# Side chains at the interface of a minibinder and a proline iminopeptidase

The target was proline iminopeptidase from Sulfolobus acidocaldarius, possibly one domain of it: MSMEIEEGYKNILGLRIYYKLFKANSEKKLITLHGGPGGSHDYLEPLSELSKHGVNVLFYDQFGCGRSEEPKELSKYTVDYGVEELEELRKQIFNDKVVILGHSYGGLLALAYAIKYKENLKGCSLFY

The starting design was a 71-residue minibinder: MIINLKGNKTLEQLEEARKIYVDFMEKNPDSVFKLDKKPIKFILPDMFDDEDESVVFIIDDKGKILKEIKN

Structure prediction before any mutation:
């Protein structure tokens, strides 16, 4: 068994949210934000290579995506809800400053998060 | 397009980055950046240094720096 990978579910704002953490023995923490809709973290997994270079890399399926639970209320499908989901996940997994990396929609989410919670970030990277 | 926001950013810098990112998405809806064709450090340079120099890089899909914003 590889002690490099931890995966499972966390209860985030009342929903079961799938996560996959590629561990490194360091204080460097990266959370990745996949694009959507209908996406999942899977296409971002090549970024897991960073764990071999001393970075803890966290992937998760945003609410309503991939292996994560779908909310019952359509009003939950907002960027603001995604920001709170990310903050809660950060607290439950790392509870420390992180770098976030967002692709496509995930980049919009990253910027929205940074504007509200910049004190929790060491940096933010976006690509499209 | 890649935007890197290293270090502690002001709200004004974050809003500027948001404007640039949104504008690019609106003008290039079919663009797709493929991870499997680029070195990982190209997308996420050493963002974990504690250096206090605030730098924003906008980089095209070939690694060319298009814009640099310093604090």
């Amino acid at each position: 068994m590889s002690m490099e990978i931890e995966e499972g579910y966390k209860n985030i704002l009342g929903l079961r949210i799938y996560y996959k953490l590629f561990k490194a023995n360091s204080e460097k923490k990266l959370i990745t934000l996949h694009g959507g809709p209908g996406g999942s973290h899977d296409y971002l997994e090549p970024l897991s290579e960073l764990s071999k270079h001393g970075v803890n890399v966290l992937f998760y399926d945003q609410f309503g995506c991939g292996r994560s639970e779908e909310p019952k209320e359509l009003s939950k499908y907002t960027v603001d809800y995604g920001v709170e989901e990310l903050e809660e996940l950060r607290k439950q997994i790392f509870n420390d400053k992180v770098v976030i990396l967002g692709h496509s929609y995930g980049g919009l989410l990253a910027l929205a998060y940074a504007i509200k919670y910049k004190e929790n970030l060491k940096g933010c990277s976006l690509f499209y | 397009m890649i935007i890197n926001l290293k270090g502690n950013k002001t709200l004004e810098q974050l809003e500027e980055a948001r404007k640039i990112y949104v504008d690019f998405m609106e003008k290039n809806p079919d663009s797709v950046f493929k991870l499997d064709k680029k070195p990982i450090k190209f997308i996420l340079p050493d963002m974990f240094d504690d250096e206090d120099e605030s730098v924003v890089f906008i980089i095209d899909d070939k690694g060319k720096i298009l814009k640099e914003i310093k604090n």

The site centered on the target's strand C124–Y128, which paired with the binder's first strand through backbone hydrogen bonds. The binder's first helix lay against the target helix bearing L108, L111 and I115, while a long binder loop passed target L47, L50 and V99. Every structure and binding outcome described here was computed, not measured. Each round was compared with the baseline, the best design up to that point.

## The first helix and nearby positions

Round 1 combined L14→K and L44→Y in the binder. Helix residue L14 had packed against target A114, I115 and K118, and loop residue L44 against target L30. Predicted affinity decreased, and the pair was dropped. The variant could not be placed reliably on the target. A charge on a largely nonpolar patch may have been costly, as may the bulkier ring, but the two effects could not be separated.

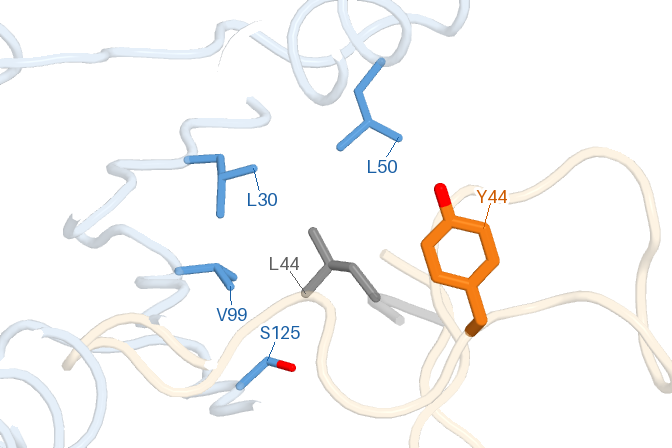
Binder L44→Y, overlaid on the earlier pose near target L30, L50, V99 and S125, with the old side chain gray, the new one orange and target residues blue. The close-ups each come from a single predicted structure, whose polar contacts are dashed; some don't hold up in repeat predictions, and the text doesn't count them.

Round 2 made A17→Q in the binder's helix, where alanine had only grazed target L111. The substitution was computed to be unfavorable and was not kept. No dependable binding mode emerged, perhaps because a longer side chain had too little room beside L111.

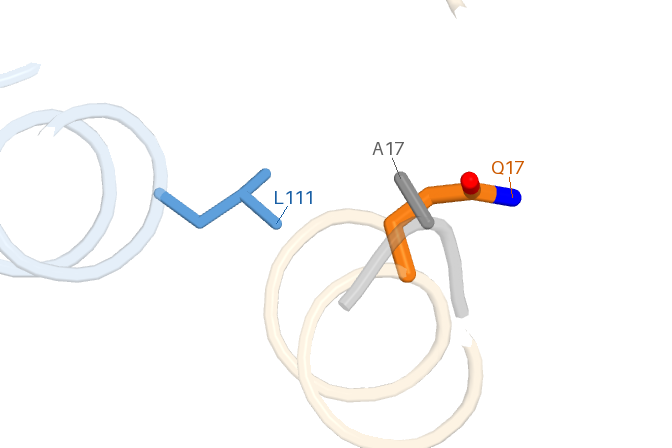
Binder A17→Q beside target L111.

In round 3, Y21→V replaced a binder helix residue that had hydrogen-bonded to the backbone of target S104 and F127 and nestled among G107, L108, L111 and L126–Y128. Predicted affinity was lower, so tyrosine stayed. The variant's position on the target was uncertain. Valine lacks both the reach and the hydroxyl of tyrosine, and probably could neither fill this pocket nor satisfy its backbone groups.

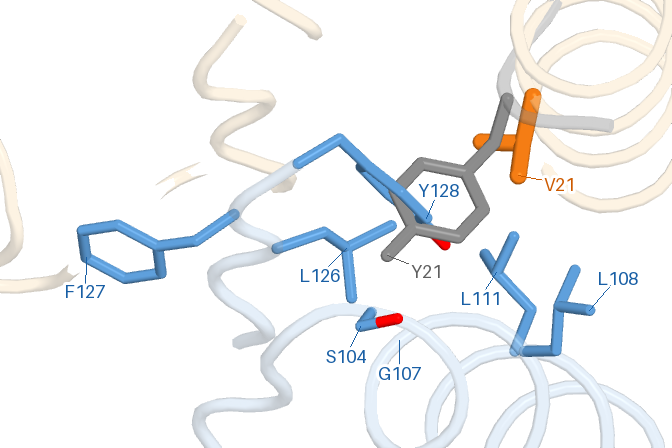
Binder Y21→V among target S104, G107, L108, L111 and L126–Y128.

Round 4 tested K9→N in the binder loop preceding the helix, where lysine had brushed target K118. Predicted affinity increased greatly, and this variant became the baseline. Asparagine made equally little contact with K118. Elsewhere, binder F33 gained a backbone hydrogen bond to target H103, and binder S31 left target Y128. Removing a positive charge near K118 may have eased repulsion, though the contacts alone did not explain so large a gain.

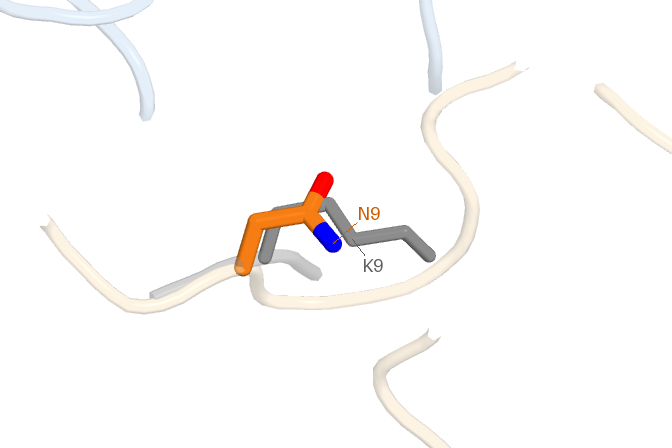
Binder K9→N, with no target residue near enough to be drawn.

## The long loop and the edges of the site

Round 5 introduced F33→Q in the binder's long loop. Besides its backbone bond to target H103, phenylalanine had rested on target F127 and Y128. The substitution was expected to hurt and was set aside. Glutamine retained the H103 bond and the Y128 contact but lost F127. The binder also shifted, with its L5, L35 and I40 losing contacts while others formed, so the cost may have come from the rearrangement more than from the missing ring.

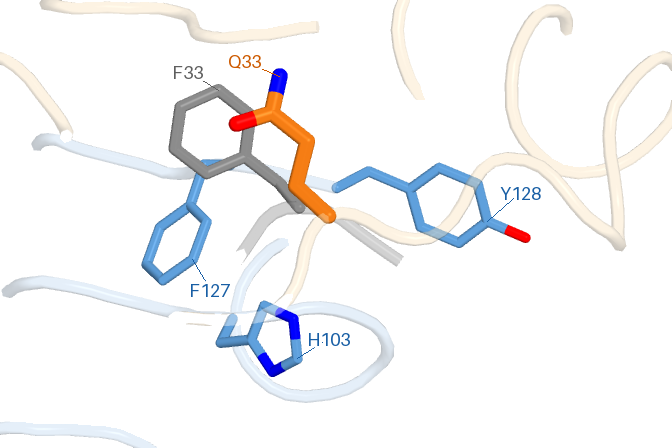
Binder F33→Q with target H103, F127 and Y128.

Round 6 made K41→R at a binder loop position with no consistent target contact. Predicted affinity was essentially unchanged, and the baseline stood. Arginine just reached target L50, while neighboring binder I40 lost its packing there. Exchanging one positive side chain for another at the periphery probably mattered little.

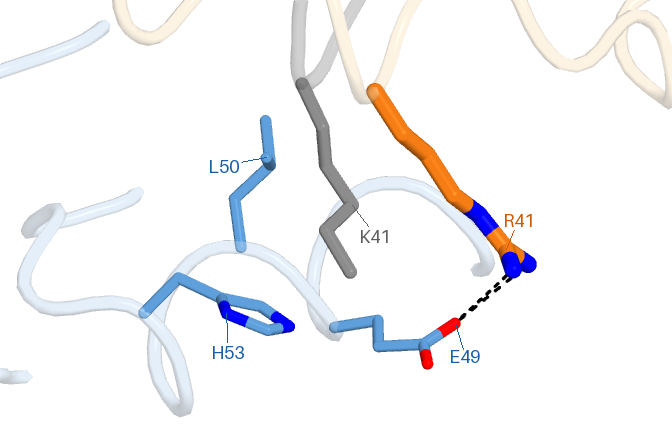
Binder K41→R near target E49, L50 and H53.

In round 7, L11→V shortened a binder helix residue that had leaned on target I115. The substitution was computed to be neutral and was not adopted. Valine no longer made steady contact with the target, suggesting that this packing at the end of the helix contributed little.

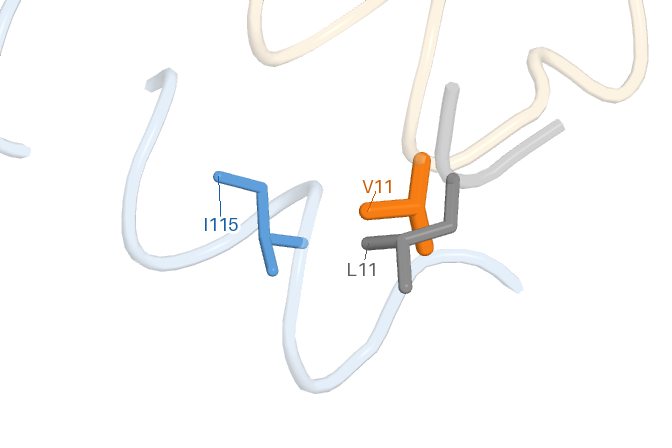
Binder L11→V beside target I115.

Round 8 tested M1→W at the start of the binder's first strand, where methionine had formed a backbone hydrogen bond with target Y128. Predicted affinity was far lower, and methionine was retained. The strand bond survived, but binder P29 lost its backbone bond to Y128, while binder N28 and S31 came to pack on that tyrosine. The large indole may have disturbed how the loop closed around Y128.

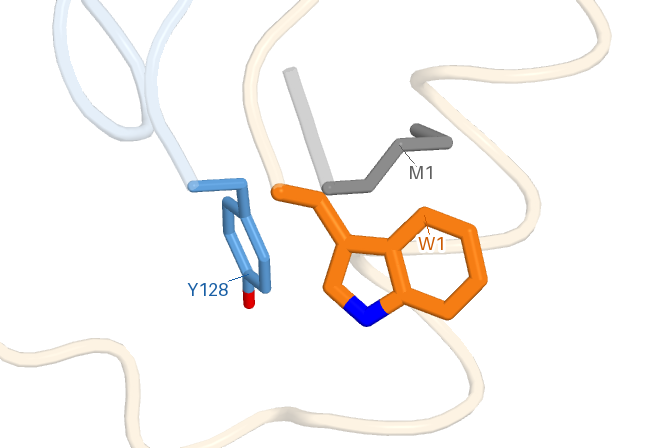
Binder M1→W next to target Y128.

Round 9 paired I40→L with M47→Q in the binder's loop. I40 had touched target L47 and L50, and M47 had lain over target V99, G123 and C124. Together they left predicted affinity about the same, and neither was carried forward. Leucine kept the same partners. Glutamine still packed on V99 and G123 and added hydrogen bonds to S125 and the C124 backbone. New hydrogen bonds may only repay the cost of stripping water from a polar group, although opposing effects of the two substitutions were also possible.

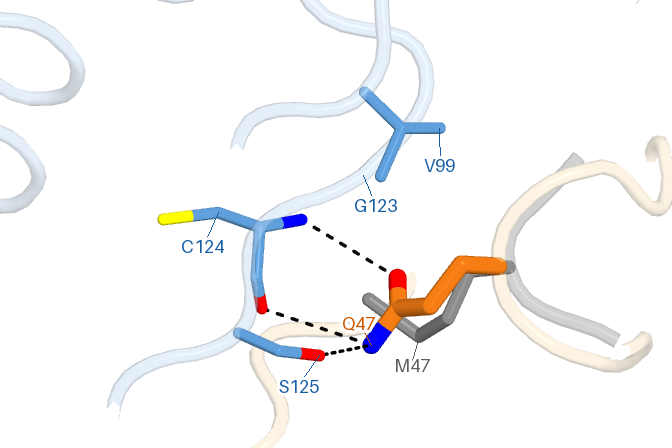
Binder M47→Q with target V99, G123, C124 and S125.

In round 10, L35→A trimmed a binder loop residue that had packed against target L44, H103 and F127. The substitution was expected neither to help nor to hurt, so leucine remained. Alanine touched target L47 instead, and binder F33 moved its packing from target Y128 to H103. The loop apparently could adjust to a smaller side chain here.

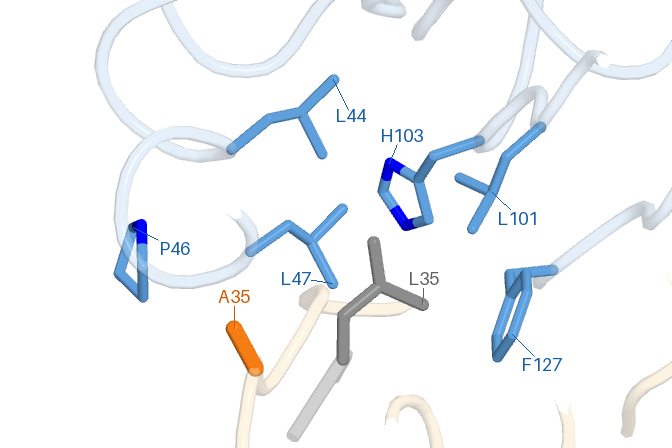
Binder L35→A near target L44, P46, L47, L101, H103 and F127.

Round 11 made F48→E farther along the binder's loop, where the ring had sat against target K28, K29, V55 and V99. The substitution was computed to be strongly unfavorable and was discarded. The prediction gave no trustworthy placement. Nearby lysines might seem to invite an acid, but the ring had probably used their aliphatic stems and the valines as a nonpolar surface, which would suit a carboxylate poorly.

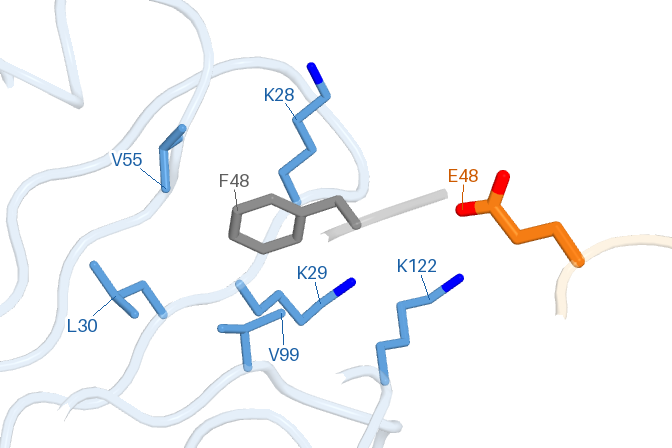
Binder F48→E, overlaid on the earlier pose near target K28, K29, L30, V55, V99 and K122.

Round 12 returned to binder position 33 with F33→D. Phenylalanine had again been packed on target F127 and Y128, with its backbone bonded to H103. Predicted affinity hardly moved, and the baseline was unchanged. Aspartate preserved the H103 bond and the Y128 contact but not F127. Glutamine had lost that same contact in round 5, so its loss alone was unlikely to decide the outcome.

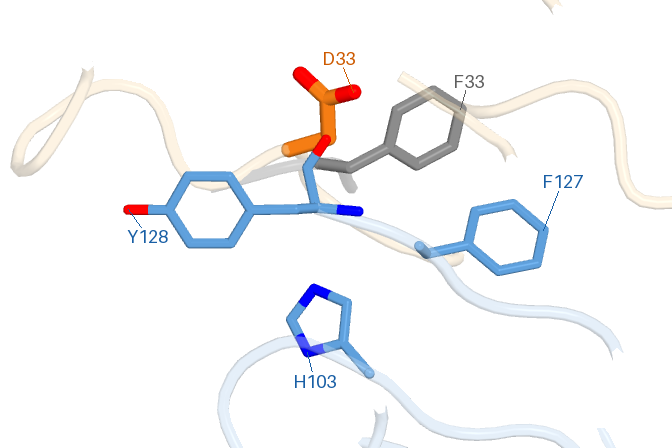
Binder F33→D with target H103, F127 and Y128.

## The paired strand and the surfaces on either side

Round 13 combined N4→K in the binder's first strand with K38→I in its loop. N4 had hydrogen-bonded to target S125, whereas K38 had no stable partner on the target. Predicted affinity was higher, and both substitutions entered the baseline. K4 only skimmed target C124 and S125, I38 made no steady contact, and binder L5 lost its packing on target L126. These contacts did not account for the gain, and neither substitution could be credited alone.

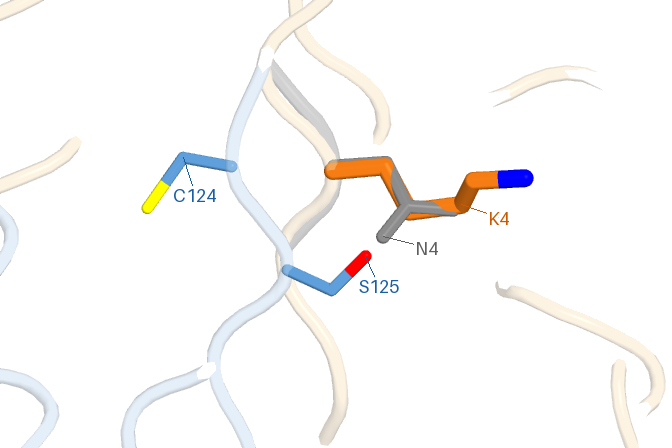
Binder N4→K beside target C124 and S125.

Round 14 tested L44→E in the binder's loop, where leucine now touched target L50. The substitution was computed to be roughly neutral and was not retained. Glutamate had no lasting target contact, while binder V32 gained packing on target H103 and Y128, and binder F42 on target F127. Leucine thus seemed dispensable here, which hinted, without proof, that L14→K had been the more damaging half of round 1.

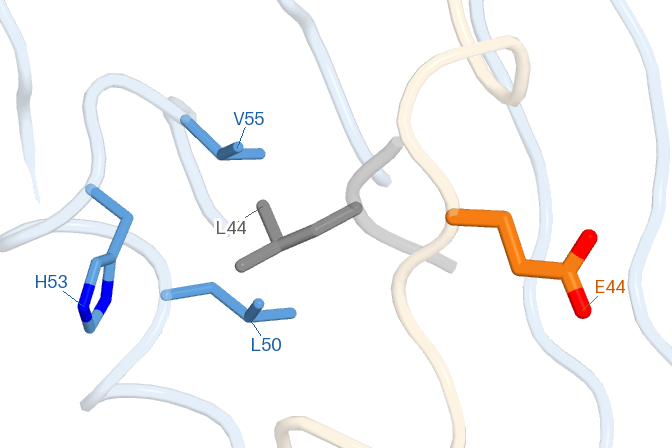
Binder L44→E near target L50, H53 and V55.

Round 15 repeated F33→Q, this time in a binder carrying K4 and I38. Phenylalanine still contacted target F127 and Y128 and bonded to H103 through its backbone. Predicted affinity increased sharply, making this the new baseline. Unlike in round 5, glutamine held all of those contacts. Binder V32 gained packing on target Y128 and binder P45 on target V99, while binder R18 moved from target L111 to L108 and binder F48 left target K28 and K29. The opposite outcomes suggested that glutamine's value depended on how the rest of the binder seated the loop.

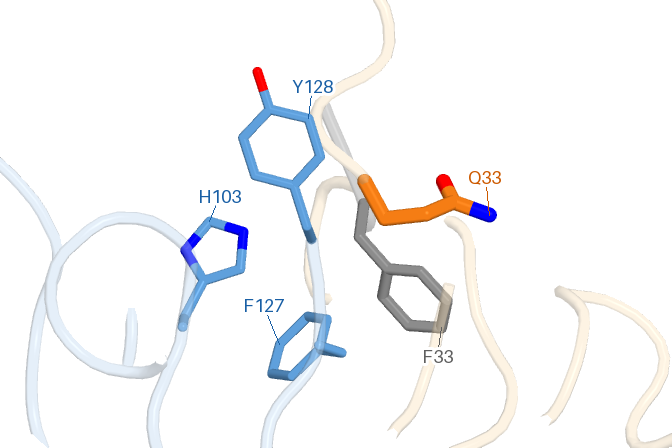
Binder F33→Q, in the K4 and I38 background, with target H103, F127 and Y128.

Round 16 made A17→I in the binder's helix, where alanine still made only glancing contact with target L111. The substitution was expected to hurt badly and was rejected. Isoleucine did pack on L111, but binder R18 shifted from target L108 to I115, and binder Q33 and P45 lost their contacts with target F127 and V99, respectively. Since glutamine had also lowered predicted affinity here, size seemed a likelier problem than polarity.

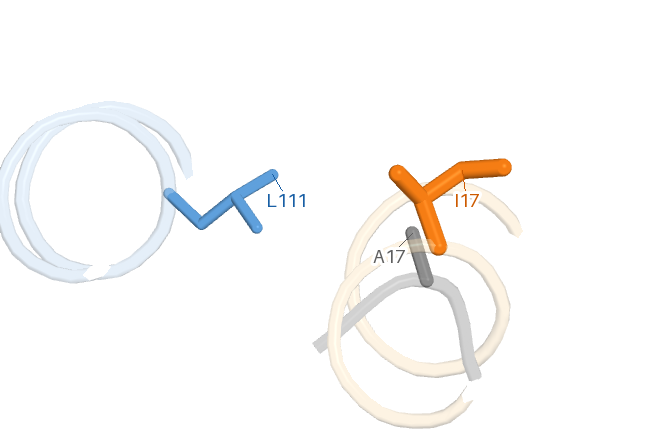
Binder A17→I beside target L111.

## The interface as a whole

The best design came from round 15 and carried N4→K, K9→N, F33→Q and K38→I. Its predicted affinity was far higher than that of the starting design, and its interface was modelled with confidence.

Its sequence was: MIIKLKGNNTLEQLEEARKIYVDFMEKNPDSVQKLDKIPIKFILPDMFDDEDESVVFIIDDKGKILKEIKN

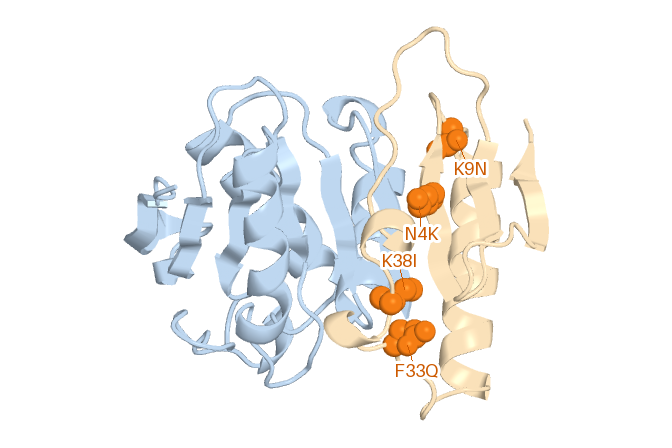
The final complex, with the target pale blue, the binder pale orange and side chains differing from the start shown as orange spheres.

The predictions favored a binder whose M1, I3 and L5 paired backbone to backbone with target Y128, L126 and C124. On the helix, they favored tyrosine at 21, filling the pocket by target L108 and L111 and bonding to the target backbone, with a small alanine at 17. Leucine at 14 covered target A114 and I115, though it was never tested alone. In the loop, phenylalanine was preferred to an acid at 48, and it ended against target L121–G123, with binder I43 and P45 covering target L101.

Asparagine was favored over lysine at binder position 9, and glutamine at 33 only alongside K4 and I38. Binder positions 11, 35, 41 and 44 tolerated the substitutions tested singly, as did 40 and 47 together. The predictions argued against added bulk at 1 or 17, shrinking Y21, and a negative charge at 48.